# Reshaping a minibinder's interface with an archaeal methyltransferase

The target is a class I SAM-dependent methyltransferase from a Hadesarchaea archaeon: MVSDRKLELARLYTETARSYSRRYRRIQGEKHDLVLSKLPAGIGRLLDVGCGMGELLAKVGERAKMTVGVDISPGMVRASRGSEVNLIVADADRLPFADGSFDCVVSVTLLQNMPNPEKTVREMKRVVRPGGLVIVTALGKKHPEEELVRIMRSAGLLVRESGRVGEDFYCVCERPGGRCRAVRNHNRYFGPGVTFSDETRGPRHRHDLGLRLRKARL

The starting design is a 65-residue minibinder: MDPYEMMGKLKKELVRKGFKELAEEMADLITDAFDPASGMTDEEIRERIEEIERKFEEAKKARGE

Here is the predicted structure of the unmutated complex.
Amino acid sequence: MVSDRKLELARLYTETARSYSRRYRRIQGEKHDLVLSKLPAGIGRLLDVGCGMGELLAKVGERAKMTVGVDISPGMVRASRGSEVNLIVADADRLPFADGSFDCVVSVTLLQNMPNPEKTVREMKRVVRPGGLVIVTALGKKHPEEELVRIMRSAGLLVRESGRVGEDFYCVCERPGGRCRAVRNHNRYFGPGVTFSDETRGPRHRHDLGLRLRKARL
Amino acid sequence: MDPYEMMGKLKKELVRKGFKELAEEMADLITDAFDPASGMTDEEIRERIEEIERKFEEAKKARGE
Repeated sequence: MVSDRKLELARLYTETARSYSRRYRRIQGEKHDLVLSKLPAGIGRLLDVGCGMGELLAKVGERAKMTVGVDISPGMVRASRGSEVNLIVADADRLPFADGSFDCVVSVTLLQNMPNPEKTVREMKRVVRPGGLVIVTALGKKHPEEELVRIMRSAGLLVRESGRVGEDFYCVCERPGGRCRAVRNHNRYFGPGVTFSDETRGPRHRHDLGLRLRKARL
Repeated sequence: MDPYEMMGKLKKELVRKGFKELAEEMADLITDAFDPASGMTDEEIRERIEEIERKFEEAKKARGE
């Protein structure tokens, strides 16, 4: 009948997560904190792909007006109905959302479990709006930093920052086709426009291409 | 305001104020709204939000808020 690798992995993960140690929760917490540190203020819609019980989404809290998590495990989704987190049962390779539905998409320690991680990332790109943010982490033993960067780029995302968090590498990425600061700078030079000061941010390591992410400073 | 953002904010308030059954109604609406197969329009989502808001106001009165 049916037993594809993704379903088998989801069942195994569900069964073993309840026996996981305090150490595992601490390690995942470090990754969640890194992702939170990269999020802008005032997000409209945020999606967590492979969200488990929604621990990261609970930490997102008021930073996003609507949060949704997807996980293939029905048990995790059922537990969430009366909580602040909104979980939906879904396959990360076929996300049940329209194109551009989210401002930010995040995924922590998922891609190393996927049979074709580039396909998974293409779905994340599809559901985030043009100019929207995609942040992922993946187990470094499976996907070294340069490989993770290649996966994100091959899926068509712009990689702005990458680095290490715990046992994972991470990428902070943008879907192309959003408004760009060059358009604003052009308008400034041709008319009585508002002066816009871009703030460049050097990530900790492999630099974005000298371009600047807007600081979430308000 | 974007109706998806409205649903998110209302659900958080329902949970925080202890209106569990209404929070579960909102959870069902959020799932349906995001499901492309449901075919819900933004207007339909807004109508459903208004229904839940009316129930919320009534439940608050019954609690003596």

The site spans several target strands and neighboring loops. Binder helix 1 meets a polar stretch that includes target R45, K65, E84 and N86. Helix 2 runs from target R81 to a hydrophobic patch of target M66, V68, F97 and F102, and the following loop lies beside target P96.

Every structure and change in binding here is predicted, not measured. Each mutant is built on the running best, initially the starting design, and swaps always name binder residues.

## Helix 1 and the loop after helix 2

Is the Y4Q, D35A mutant expected to be a stronger binder?

Prediction: No, a much weaker one. Binder Y4 originally rests against target R45, while binder D35 only grazes target P96. The mutant cannot be placed reliably on the target. Losing an aromatic ring against arginine is a plausible cause, but neither swap is tested alone.

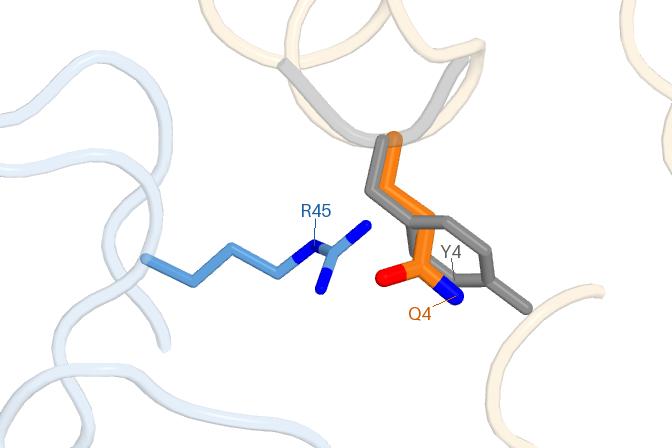
Y4Q beside target R45, with the old side chain gray, the new one orange and target residues blue. Dashes in these pictures mark polar contacts in a single prediction; the text counts only contacts that most of the models share.

Is the M6E, D35T mutant predicted to bind better than the running best, worse, or the same?

Prediction: Better, and both swaps carry forward. Binder position 6 has no steady target contact before or after, and T35 grazes target P96 as aspartate does. Elsewhere, binder T31 gains packing against target I88. The swapped residues' own contacts do not explain the improvement.

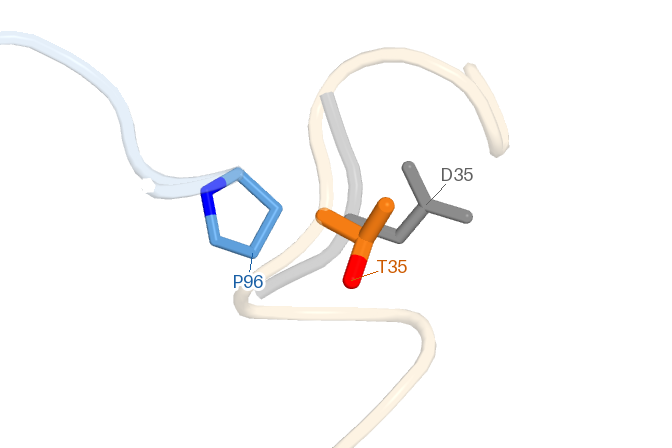
D35T beside target P96.

How does predicted affinity change with G8N?

Prediction: It rises, and N8 joins the running best. Glycine at this helix 1 position hardly reaches target K65 and M66. Asparagine hydrogen bonds to the target K65 backbone and to target N86, and packs against target M66. Its neutral amide, both donor and acceptor, appears to suit these partners well enough to outweigh the hydrogen bonds that binder K11 and K12 lose to the backbones of target R81 and G61.

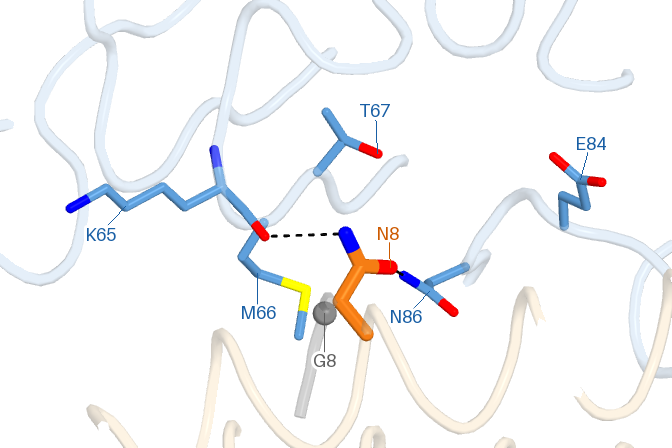
G8N among target K65, M66, T67, E84 and N86.

Would E13L, T35D and P36E together be expected to mature affinity?

Prediction: Yes, they mature it, and this mutant becomes the running best. Binder P36 lies against target F97 and A98; E36 keeps the A98 contact and forms a backbone-to-backbone hydrogen bond with target P96. Proline lacks a backbone NH, so replacing it may permit that bond. The restored binder D35 touches target P96 more lightly than T35 now does, and position 13 stays off the interface. No swap can be credited alone.

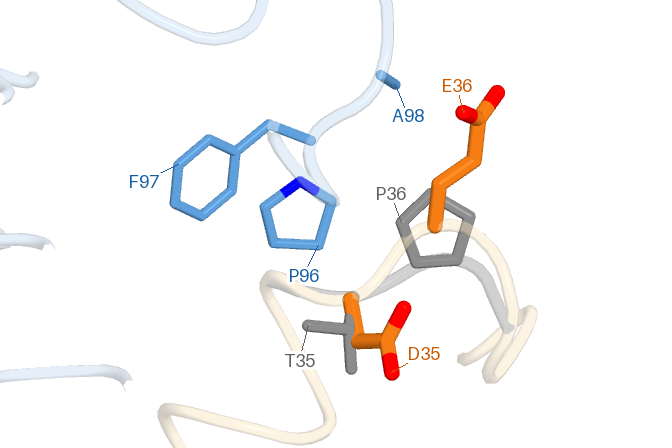
P36E and T35D beside target P96, F97 and A98.

## The polar contacts and helix 3

Is the E5D, N8E, E24K mutant modelled to bind more tightly than the running best?

Prediction: No, far less tightly. In the running best, binder E5 packs against target K65, N8 makes its hydrogen bonds, and E24 lies against target R81. No dependable arrangement emerges for the mutant. Glutamate at 8 cannot donate hydrogen bonds as the amide does, and lysine at 24 may repel target R81, but both explanations are inferences.

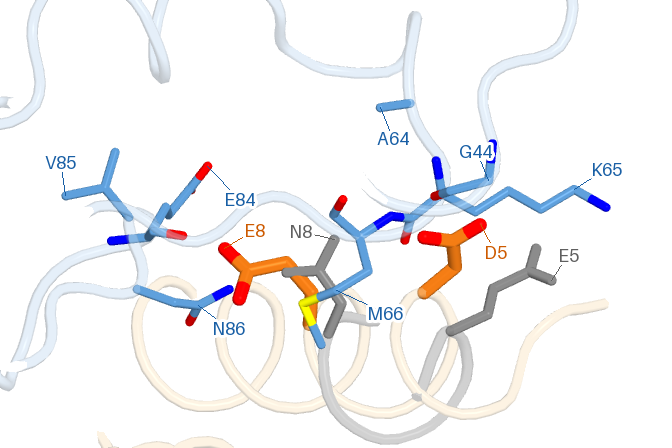
N8E and E5D, laid onto the earlier design's pose, near target K65, M66 and N86.

Is the E44S mutant expected to be a stronger binder?

Prediction: No, it binds about as well, and the swap is not kept. Binder position 44 sits in helix 3, where neither side chain makes lasting contact with the target.

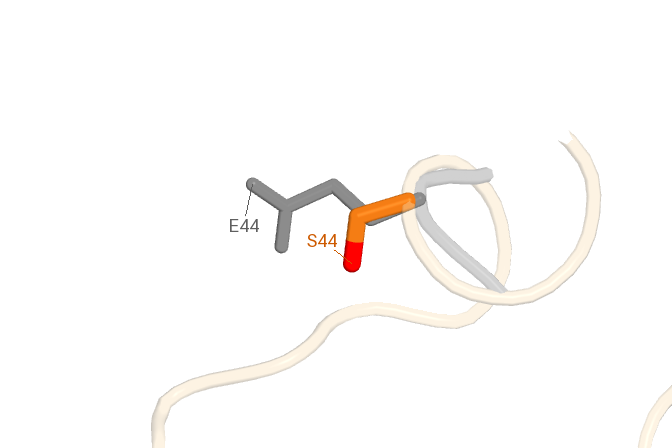
E44S, with no target residue close enough to be drawn.

Is predicted binding better, worse or the same with D2P, E5Q and V15K?

Prediction: Much worse. Beforehand, binder D2 forms a salt bridge with target R45, E5 meets target K65, and V15 sits against target S83 and E84. Afterward, the binder's placement is uncertain. Proline cannot keep the salt bridge, and lysine may fit poorly where compact valine sits, though the effects cannot be separated.

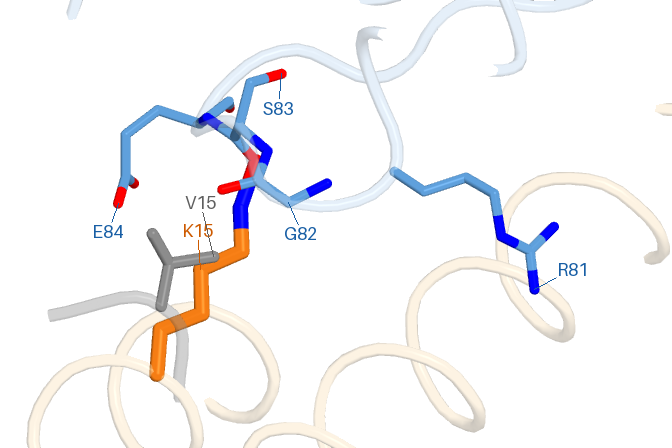
V15K beside target R81, G82, S83 and E84.

## The central contacts of helices 1 and 2

What happens to predicted affinity with N8D and F34Y?

Prediction: It falls sharply. The binder shifts, and D8 keeps its contacts with target M66 and N86 but loses the bond to the target K65 backbone, consistent with a need for a donor. Binder F34 touches target M66, V68, F97 and F102; tyrosine gives up M66 and F102 and picks up target I88. Its hydroxyl may be unwelcome in this greasy patch. Either swap could be responsible.

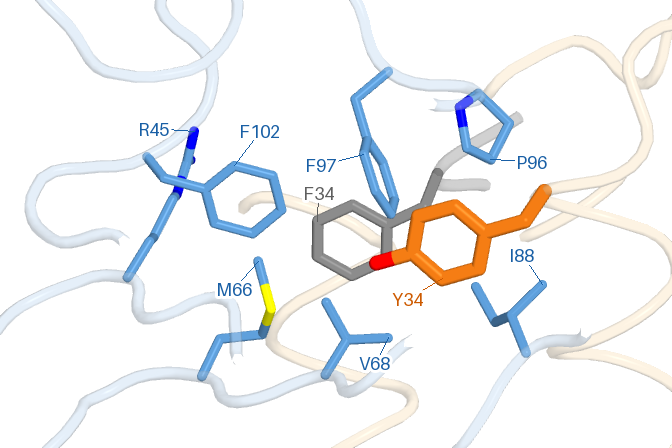
F34Y among target M66, V68, I88, F97 and F102.

Would K11R with K12P be a predicted affinity-maturing change?

Prediction: No, it erodes affinity severely. Binder R11 retains lysine's hydrogen bonds to target N86 and the target S83 and V85 backbones, adding one to the target E84 backbone. Binder P12 still touches target E84 but loses lysine's salt bridge with target E62. The pose moves, and binder D28 loses its salt bridge with target R81. Proline distorting helix 1 is a likely cause, though it is not isolated.

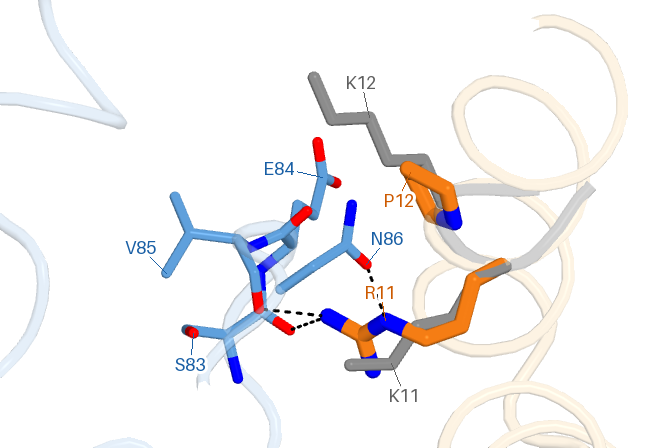
K11R and K12P near target S83, E84, V85 and N86, with the old binder laid onto the new pose.

## Along helix 2 and into the loop

Should the A27F, D35M, E36V mutant be expected to bind more tightly?

Prediction: No, far less tightly. In the running best, binder A27 brushes target R81, D35 brushes target P96, and E36 bonds to the P96 backbone. The mutant has no trustworthy pose to inspect. A bulky ring at 27 might crowd the interface, but the loop swaps could also contribute.

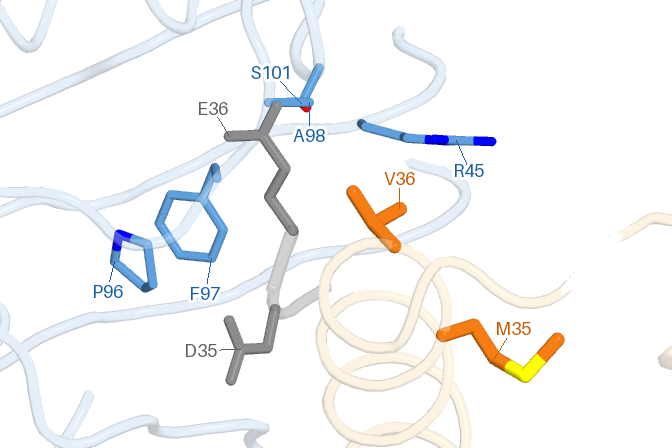
D35M and E36V, laid onto the earlier design's pose, near target P96, F97 and A98.

Is the F34S, E36K mutant predicted to be a stronger binder?

Prediction: No, it is weaker. Binder S34 keeps only target F97 from the patch that phenylalanine covers. Binder K36 preserves the backbone bond to target P96 and packs against target P96, F97 and A98, but brings positive charge near target R126. Lost hydrophobic packing seems the likelier cost.

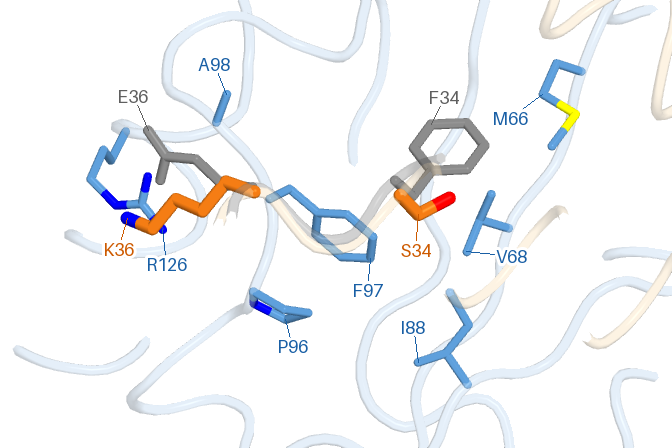
F34S and E36K with target M66, V68, P96, F97 and R126.

Is the E5R, T31A mutant better, worse or the same in modelled binding?

Prediction: Worse. Binder position 5 still touches target K65, and position 31 still touches target I88, so the contacts do not explain the drop. Arginine beside lysine may be unfavorable, and alanine offers less packing surface than threonine.

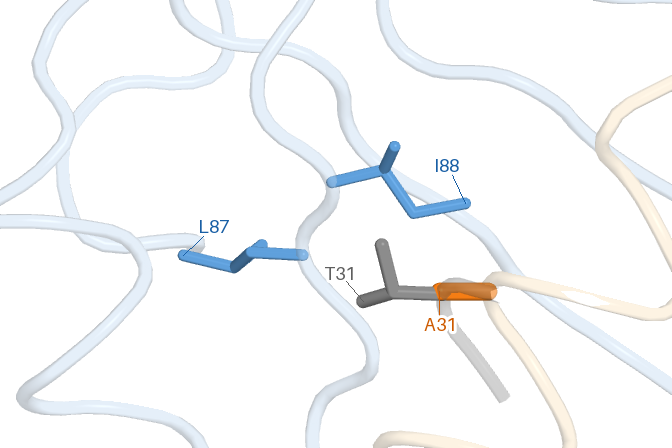
T31A beside target L87 and I88.

How does predicted affinity respond to E36R?

Prediction: It holds about steady, and E36 stays. Arginine keeps the backbone bond to target P96 and the contact with target A98, adds packing on target P96 and F97, and sits near the like-charged target R126. Tolerating a charge reversal suggests that the backbone matters more than the side chain here. It also points toward F34S as the liability in the F34S, E36K mutant.

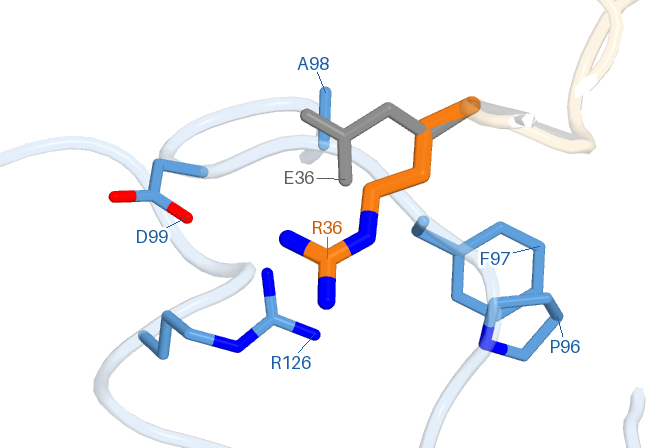
E36R near target P96, F97, A98, D99 and R126.

Would T31F with E44T be expected to mature affinity?

Prediction: No, it erodes affinity. Binder F31 contacts target I88 as threonine does, position 44 remains off the interface, and binder M7 gains packing against target M66. These contacts offer no clear cause. Since E44S has little effect, an oversized ring at 31 is the more plausible suspect.

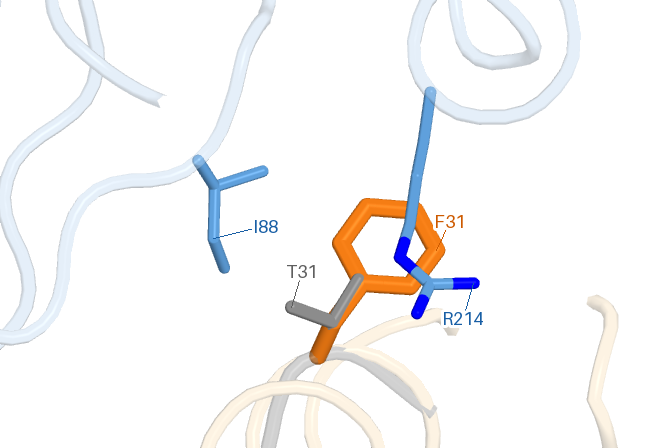
T31F near target I88 and R214, with the old binder laid onto the new pose.

Is the A27S mutant computed to bind more tightly than the running best?

Prediction: No, about as tightly, so A27 stays. Alanine only skims target R81, whereas serine packs against it and hydrogen bonds to its backbone. Binder E24 also gains a salt bridge and a hydrogen bond with that arginine. These polar contacts may only repay the cost of displacing water.

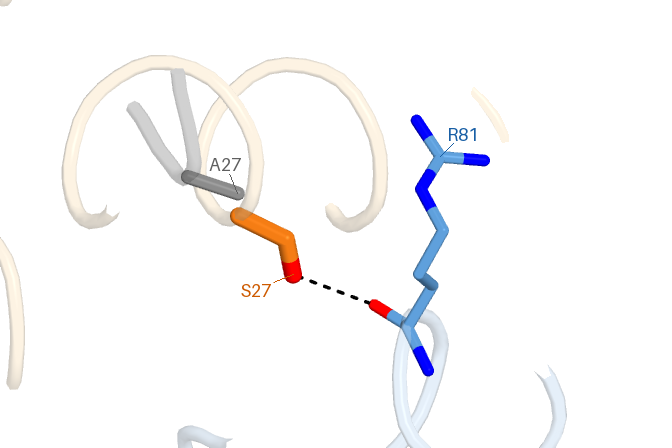
A27S beside target R81.

## The whole interface

The overall best design carries M6E, G8N, E13L and P36E, with position 35 back at aspartate. It has a confidently modelled interface and is predicted to bind far better than the start.

Its sequence is: MDPYEEMNKLKKLLVRKGFKELAEEMADLITDAFDEASGMTDEEIRERIEEIERKFEEAKKARGE

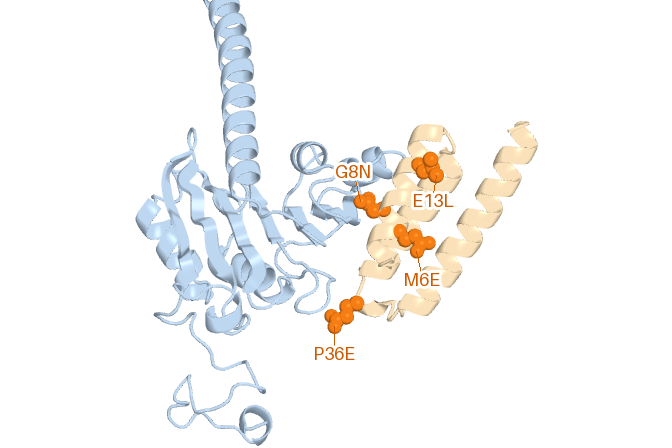
The final complex, with the target pale blue, the binder pale orange and side chains that differ from the start as orange spheres.

The predictions favor a neutral amide at binder position 8, bonding to the target K65 backbone and target N86; this is the only gain traced to a single swap. They also favor phenylalanine at 34 on the hydrophobic patch, threonine at 31 against target I88, and a residue at 36 whose backbone can bond to target P96, with glutamate and arginine both serving. Around these, the best design keeps binder D2 and Y4 on target R45, E5 on target K65, K11, K12, V15 and R16 along target S83 to N86, and D28 paired with target R81.

The predictions disfavor mutants with an acid at 8, proline within helix 1, serine or tyrosine at 34, bulky rings at 27 or 31, or replacements at 2, 4 or 5. Each of those warnings comes from combined swaps, so the individual blame remains an inference.